Fitting a nanobody to a streptococcal acyltransferase

An exposed strand beside a helix poses a mixed chemical problem. The strand offers backbone groups that need well-aligned hydrogen-bond partners, while the helix here presents both greasy and charged side chains. A binder has to cover the greasy ones without stranding the charges away from water. The target is a Streptococcus protein annotated as a sortase and related acyltransferase, possibly a single domain of it, and the binder is a 117-residue nanobody. All structures and binding outcomes here come from computation rather than experiment.

Target sequence: MDEFASRIEKTLEKFPYLVAVEEGAFVGYAYASTYYARAAYDWTVELSVYIQQEARGKGIGTLLYNALERELTARGFKNFLACIALPNPASIALHEKRGYEQVAHFKKVGYKFDTWHDIVWLQKSLVGKQNED

Starting nanobody: QVQLVESGGGLVQSGDSLRLSCTASGRISSFDFVGWYRQAPGKRRELVADIPGDGLKIYADSVKGRFTISRDNTKDTVYLQMNSLKPEDTAVYYCNAVILALESDYWGKGTQVTVSS

The two are predicted to dock like this:
Amino acid sequence: MDEFASRIEKTLEKFPYLVAVEEGAFVGYAYASTYYARAAYDWTVELSVYIQQEARGKGIGTLLYNALERELTARGFKNFLACIALPNPASIALHEKRGYEQVAHFKKVGYKFDTWHDIVWLQKSLVGKQNED
Amino acid sequence: QVQLVESGGGLVQSGDSLRLSCTASGRISSFDFVGWYRQAPGKRRELVADIPGDGLKIYADSVKGRFTISRDNTKDTVYLQMNSLKPEDTAVYYCNAVILALESDYWGKGTQVTVSS
């Protein structure tokens, strides 16, 4: 009984949504959202990051993800997923440097700007880890 | 062991401003993150603002444009300027400092901010 009510309360809680500001100007954001709205996936979230083109290469994505992942870990989430439309070498590099690994490549599943696009899924899993590197 | 001491909380009215201070017993520049969290009754503690060491500032979207985090490394102090306060900002505000390599979190005891309508 109480387990179902607790899950509803956790689902209704806001996910972290973080905004980066440099010299008073917006330079990027990062946030988490539901991966899939069934109870079996309550500990899995999708992460999204955006850095303004002019602000890239300054480590802002790393700092945003440091803050976001720390908050998600503290909330008990165990799987962090990123869905990246190709090509996007900067986003892939950011996630790989943080220990994400590619776990899926979907070919021509997105349609945008009159062109079919591949996506990749990258994953960082904390399942079964006990303060290991 | 680093100690963090918050001050500047209080009871104010909607639209008012407050400035919170957090003074560290050690060098604040030694931390990877220094910032502010808040926790309203019955809610999770949530990040409000964070200042990693390179002048970049990270804010929760709900406070962007109203709150400003800053720090003074010579005084080992972090500040949170809170403008245009709303009743939804009512919470205990906690100072937090993190050294990632040591997996060490340091927390203050918190300061109450109450915003009446």
């Amino acid at each position: 009984m109480d387990e179902f009510a607790s899950r509803i309360e956790k689902t209704l809680e806001k996910f972290p949504y973080l905004v980066a500001v440099e010299e008073g100007a917006f330079v990027g954001y990062a946030y988490a959202s539901t991966y899939y709205a069934r109870a079996a996936y309550d500990w899995t979230v999708e992460l999204s990051v955006y850095i303004q083109q002019e602000a890239r290469g300054k480590g802002i994505g790393t700092l945003l993800y440091n803050a976001l992942e720390r908050e998600l870990t503290a909330r008990g989430f165990k799987n962090f997923l990123a869905c990246i439309a190709l090509p996007n070498p900067a986003s892939i590099a950011l996630h790989e440097k943080r220990g994400y690994e590619q776990v899926a490549h979907f070919k021509k599943v997105g349609y945008k700007f009159d062109t079919w696009h591949d996506i990749v899924w990258l994953q960082k899993s904390l399942v079964g880890k006990q303060n290991e590197d | 062991q680093v100690q963090l001491v918050e001050s500047g909380g209080g009871l104010v009215q909607s639209g008012d401003s407050l400035r919170l201070s957090c003074t560290a017993s050690g060098r604040i520049s030694s931390f990877d993150f220094v910032g502010w969290y808040r926790q309203a009754p019955g809610k999770r503690r949530e990040l409000v603002a964070d200042i990693p060491g390179d002048g970049l500032k990270i804010y929760a979207d709900s406070v962007k444009g109203r709150f400003t985090i800053s720090r003074d490394n010579t005084k080992d102090t972090v500040y949170l300027q809170m403008n245009s306060l709303k009743p939804e900002d009512t919470a205990v505000y906690y100072c937090n400092a993190v050294i990632l390599a040591l997996e060490s979190d340091y927390w203050g005891k918190g300061t109450q901010v109450t915003v009446s309508s």

Numbering runs sequentially along each chain, with no antibody scheme. In the starting model, binder residues K57 and Y59 in CDR2 and D61 in the framework form backbone hydrogen bonds with target strand residues V21, V19 and Y17. Binder P52, L56 and I58 lie against a hydrophobic patch made of the target's L18, I60, L63 and L64. Along the target helix, binder F33 touches N66, while binder Y37, N96, V98 and D105 gather around R70. Each candidate is made from the working design, the best so far, and compared with it.

L102F/D105E is predicted to make the nanobody bind much worse. In CDR3, L102 has no stable contact with the target, whereas D105 forms a salt bridge with target R70. Glutamate keeps the charge but reaches farther, and phenylalanine adds bulk to the loop. The candidate yields no reliable model of the complex, so neither explanation can be checked, and the working design stays.

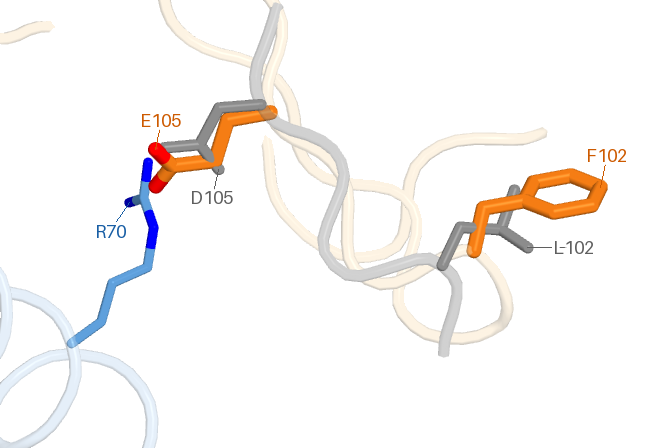
L102F/D105E is overlaid on the earlier pose near target R70, with old side chains in gray, new ones in orange and target residues in blue. Dashes in these pictures mark polar contacts in a single prediction; the text follows the consensus of the predictions, so the two can differ.

L56K/D105K probably gives a far worse binder. CDR2 residue L56 normally rests against target I60 and L63, a poor environment for a charged lysine. The other swap turns the partner of target R70 into a like charge. Either could plausibly disrupt the interface, but the candidate cannot be placed with confidence and their effects remain entangled.

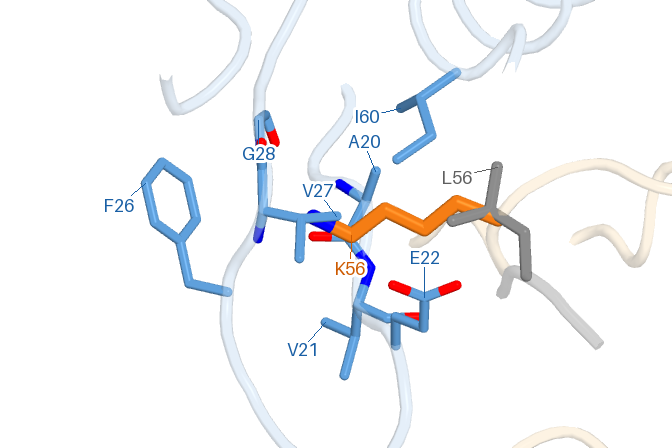
L56K is overlaid on the earlier pose among target residues including A20, V21, E22, V27 and I60.

For F33L/N96V, the predicted outcome is a loss of affinity. F33 in CDR1 gives up the ring that touches target N66, and N96 in CDR3 gives up the amide that hydrogen-bonds to target R70. Valine cannot replace that bond, which may matter, but no dependable pose emerges to show what goes wrong. The pair is dropped.

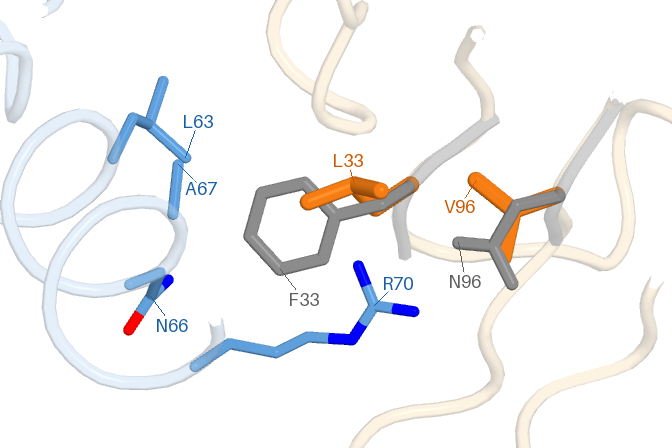
F33L/N96V is overlaid on the earlier pose beside target L63, N66, A67 and R70.

If you make K57R, predicted binding goes up. This CDR2 position hydrogen-bonds to target V21 through its backbone both before and after the swap. Arginine keeps the positive charge and spreads it over a broader, flatter group, but no new contact appears to explain the gain. K57R enters the working design.

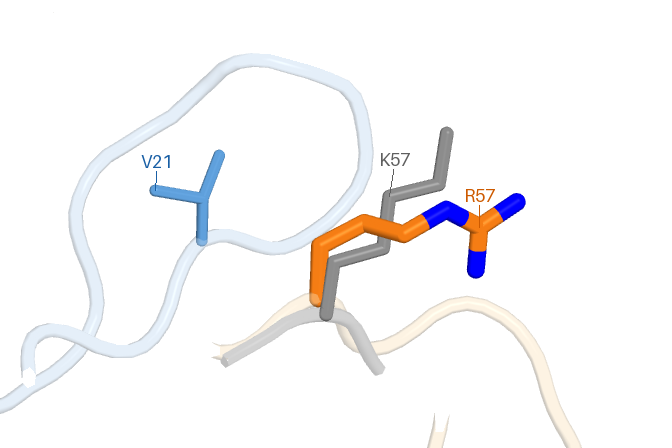
K57R is shown next to target V21.

P52V/V98E greatly weakens predicted binding. P52 in CDR2 lies against target L63, and V98 in CDR3 only grazes target R70. A glutamate near an arginine looks attractive on paper, yet the candidate has no trustworthy pose in which to find a salt bridge. Losing proline's constraint on the loop may hurt, as may adding an acid close to the binder's own D105. Neither swap is kept.

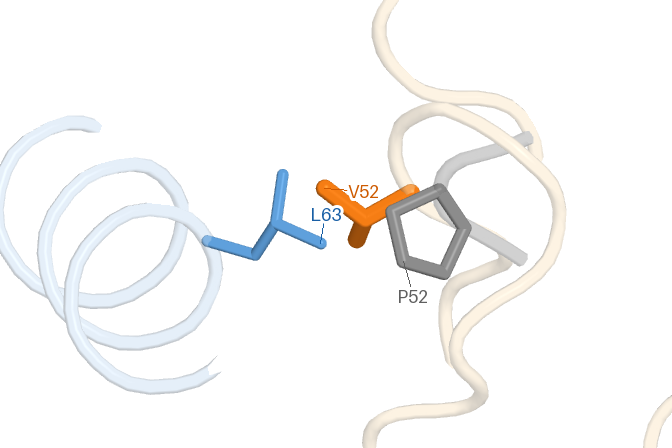
P52V is shown beside target L63.

Y59T on its own is expected to make the nanobody bind much worse. In the working design, this CDR2 tyrosine bonds to target V19 through its backbone and lays its side chain against target V21. Threonine suits strands and could in principle make the same backbone bond, yet the model no longer settles on a binding arrangement. The likely inference is that the large ring matters, by covering V21 or supporting the binder's own strand, so Y59 stays.

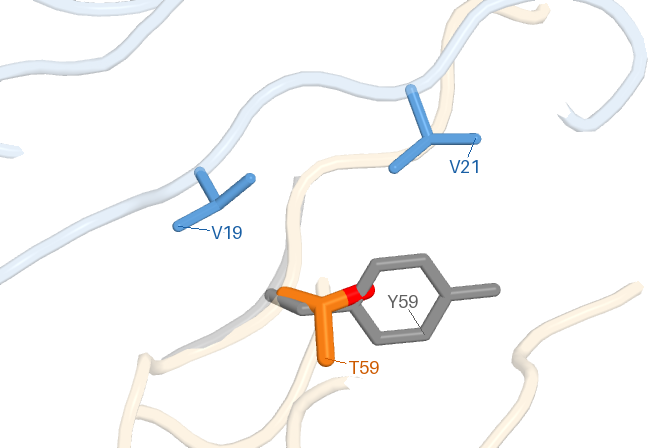
Y59T is overlaid on the earlier pose beside target V19 and V21.

F33L/R57I is probably a far worse binder. F33 now touches both N66 and R70 of the target, and R57 holds the backbone bond to target V21. The swaps shrink the first side chain and replace the second with an uncharged, branched one. With no credible complex to inspect, the loss cannot be assigned to either, and both are discarded.

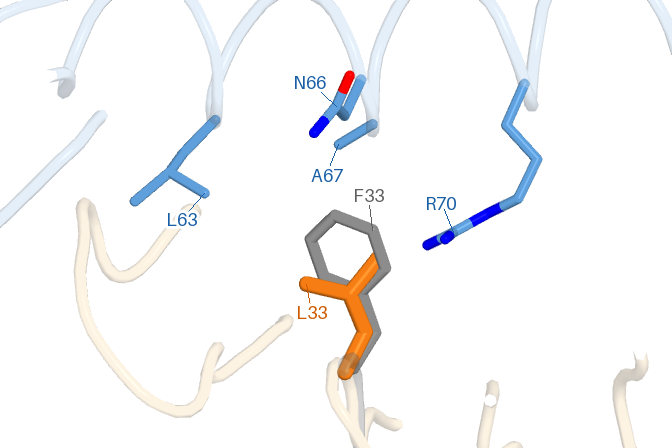
F33L is overlaid on the earlier pose near target L63, N66, A67 and R70.

The prediction for F33L/P52G is lower affinity. Binder L33 meets target L63 instead of N66 and R70, while G52 loses the contact that proline made with L63. Binder I58 picks up L63 and binder L100 reaches N66, but the framework loses both the backbone hydrogen bond between L47 and target E71 and the contact between D61 and target V19. The interface seems to rearrange, perhaps because glycine loosens CDR2, and the new contacts apparently fail to compensate. The working design is unchanged.

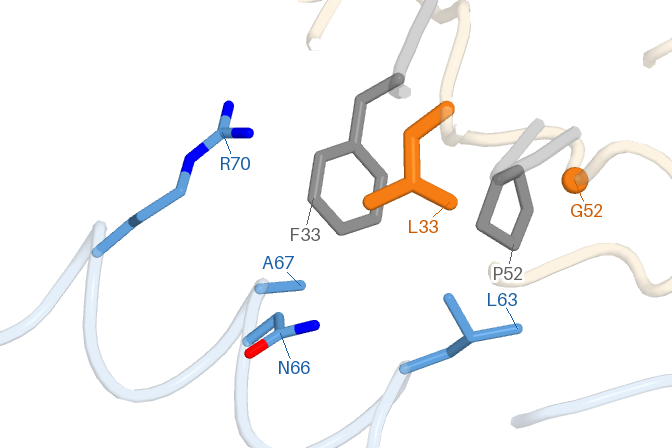
F33L/P52G is shown with target L63, N66, A67 and R70.

With V98Q/S104E, modelled binding goes up. Where valine only brushed target R70, glutamine lies against it and forms a hydrogen bond. A longer, neutral, polar side chain is a reasonable partner for an arginine that already has an aspartate beside it. Position 104, also in CDR3, has no lasting target contact as serine or glutamate. Q98 is therefore the more visible explanation, though the swaps are not separated here, and both are carried forward.

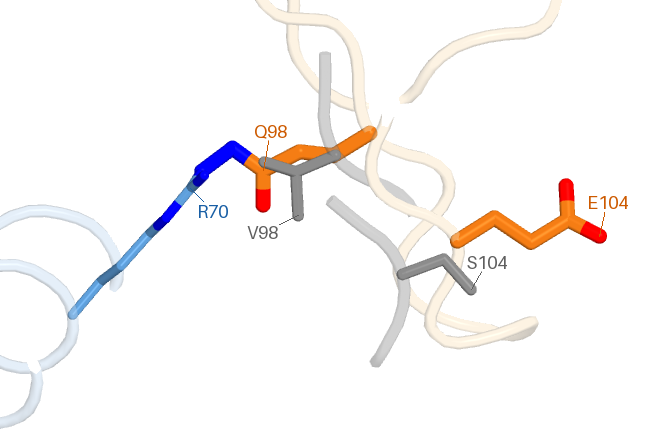
V98Q/S104E is shown near target R70.

F33V/G55S greatly strengthens predicted binding. G55 in CDR2 only skims target V21, E22 and E23, whereas serine sits against E22 and hydrogen-bonds to it, a natural role for a small hydroxyl beside an acidic residue. Meanwhile, V33 gives up the contacts that F33 was making with target L63 and N66, and binder Q98 loses its hydrogen bond to R70 while still touching it. The new serine bond is an appealing cause, but removing the ring may also help the surfaces settle together. The pair joins the working design and shares the credit.

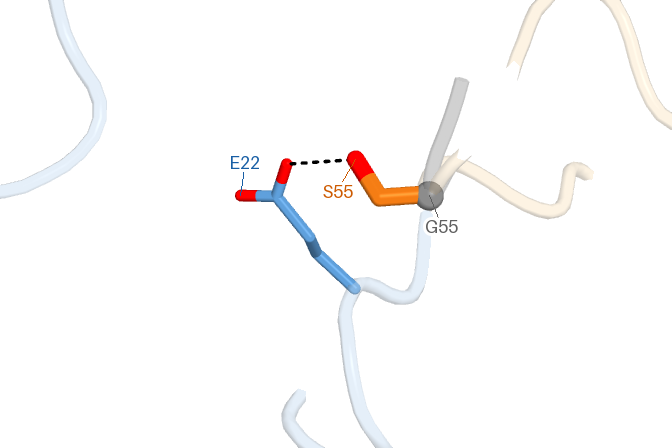
G55S is shown beside target E22.

S30D/D54G is predicted to make the nanobody bind about the same. Neither position 30 in CDR1 nor position 54 in CDR2 holds a target contact before or after. Binder S55 fits less closely against target E22 and binder I58 loses touch with target L63, with little apparent cost. The pair is not adopted.

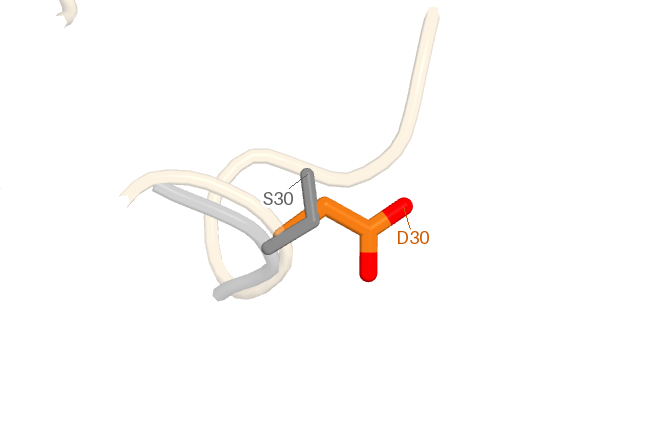
S30D is shown with no target residue near enough to draw.

R57D/Q98R is probably a much worse binder. The first swap reverses the charge at the position bonded to target V21, putting an acid in the neighborhood of target E22 and E23. The second puts an arginine where glutamine rests against target R70. Repulsion is plausible at both places, but the complex is too uncertain to confirm either, and the working design stands.

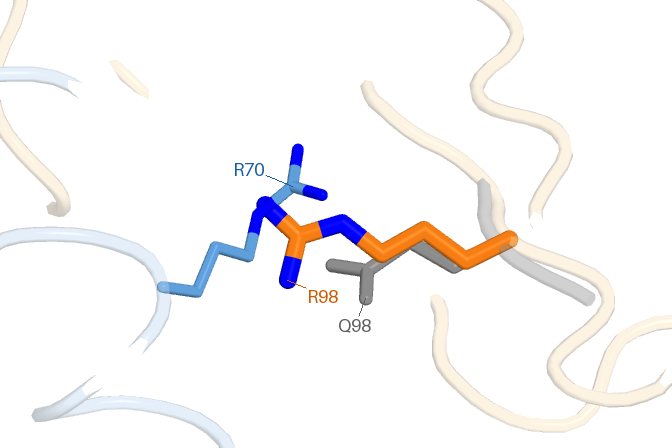
Q98R is overlaid on the earlier pose next to target R70.

For D50Y/L56M, the computed outcome is a large loss of affinity. In CDR2, tyrosine presses against target A67, which aspartate scarcely reached. Methionine keeps the contacts with target I60 and L63 and extends to A20, E22 and V27, and binder Q98 regains its hydrogen bond to R70. However, binder L47 loses its backbone bond to target E71, and S55 loses its close fit against E22. The larger side chains may be wedging the interface out of position. Touching more of the target need not mean fitting it better, and the pair is rejected.

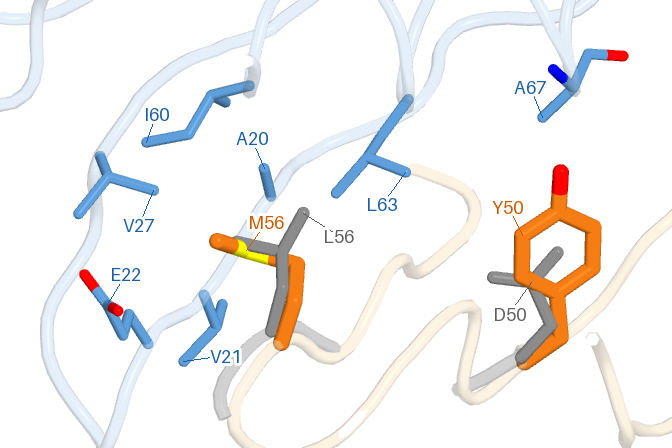
D50Y/L56M is shown with target A20, V21, E22, V27, I60, L63 and A67.

If you make L100F, predicted binding stays about where it is. This CDR3 leucine has only a glancing contact with target N66, and phenylalanine makes no consistent contact at all. Extra hydrophobic surface seems to offer little when it has nothing to rest on, so L100 remains.

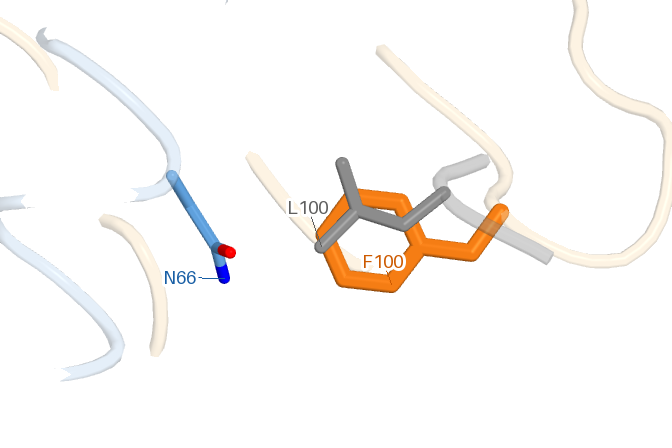
L100F is shown near target N66.

S30D alone leaves modelled binding essentially unchanged. Both serine and aspartate stay clear of the target, so the added charge in CDR1 presumably faces water. This agrees with the earlier paired result, and the swap is not kept.

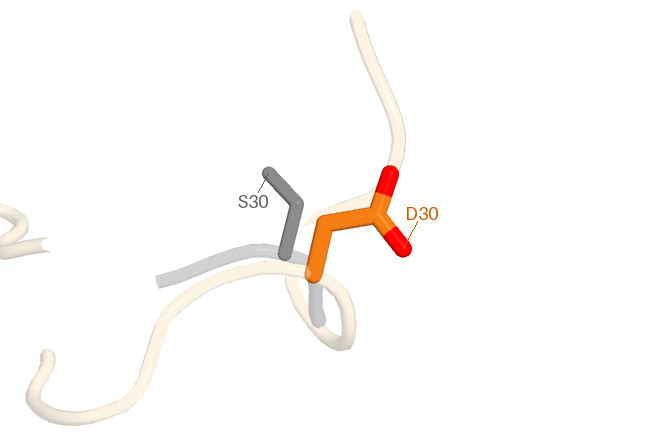
S30D is shown alone, as no target residue lies within drawing range.

R57K/Q98V is predicted to make the nanobody bind worse. Both swaps restore starting residues. K57 keeps the backbone bond to target V21, but V98 again only grazes target R70, and binder S55 sits less snugly against E22. Since E104 is still present, the result supports the value of R57 and Q98 as a pair without apportioning it. Both stay in the working design.

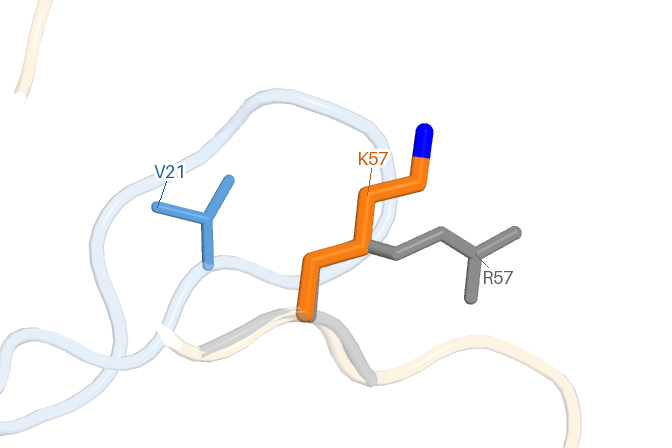
R57K is shown beside target V21.

D105W probably gives a worse binder. Tryptophan lies against target R70, as aromatic rings often do with arginine, but the salt bridge is gone. Because this swap is made alone, it suggests that the ring is an inadequate substitute for the charge pairing. D105 is retained.

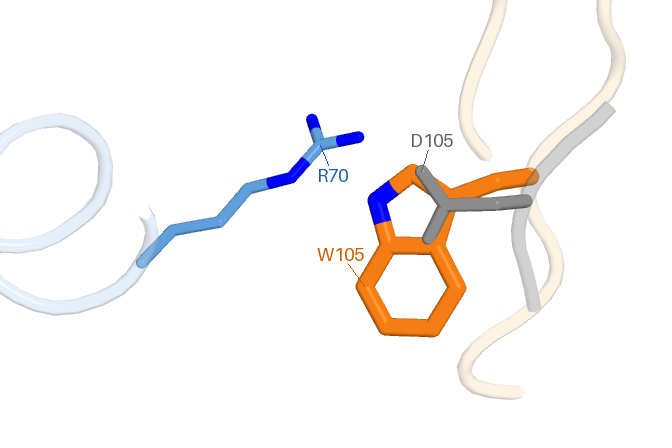
D105W is shown next to target R70.

For D54G, the prediction is no real change in affinity. Neither residue engages the target steadily. Neighboring binder S55 again loosens its fit against target E22, which suggests that this snugness matters little by itself. The swap is not adopted.

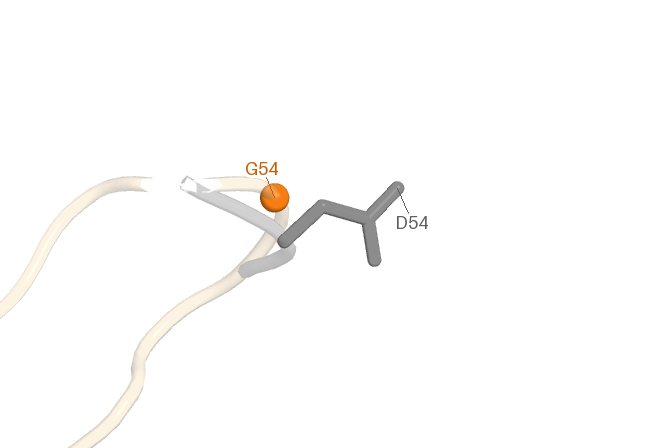
D54G is shown with no target residue close enough to include.

The best design overall carries F33V/G55S/K57R/V98Q/S104E. It is predicted to bind far better than the starting nanobody, and its interface is modelled with confidence.

Final nanobody: QVQLVESGGGLVQSGDSLRLSCTASGRISSFDVVGWYRQAPGKRRELVADIPGDSLRIYADSVKGRFTISRDNTKDTVYLQMNSLKPEDTAVYYCNAQILALEEDYWGKGTQVTVSS

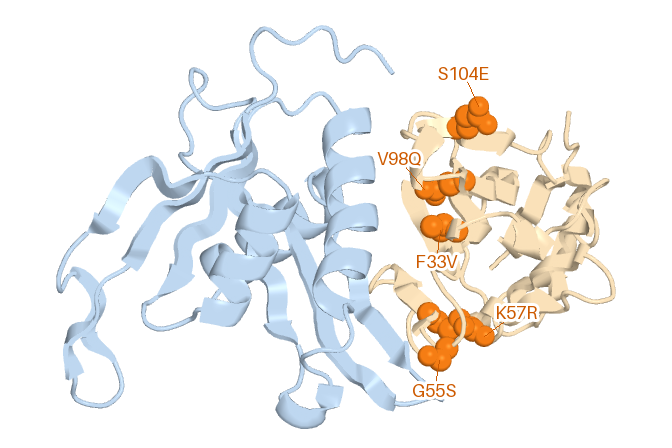
The whole final complex is shown with the target in pale blue, the binder in pale orange and the side chains that differ from the start as orange spheres.

Against this target, the predictions favor a binder that pairs its backbone at positions 57, 59 and 61 with target V21, V19 and Y17. Side chains matter along that strand too, with arginine preferred to lysine at 57 and tyrosine strongly preferred to threonine at 59. Binder P52, L56 and I58 supply compact hydrophobic cover for target L18, I60, L63 and L64, and framework R44, L47 and K64 extend the interface to target R75, E71 and V19. A small hydroxyl at 55 suits target E22, at least alongside valine at 33. Target R70 is best served by aspartate at 105, with neutral polar partners in Y37 and Q98.

The predictions argue against losing the R70 salt bridge or shrinking Y59. With less certainty, because the swaps came in pairs, they also argue against placing like charges near target R70 or E22, putting a charge at binder position 56, replacing P52, or enlarging positions 50 and 56 together. The swaps tried at binder positions 30, 54 and 100, which make little or no contact, are predicted to offer no gain.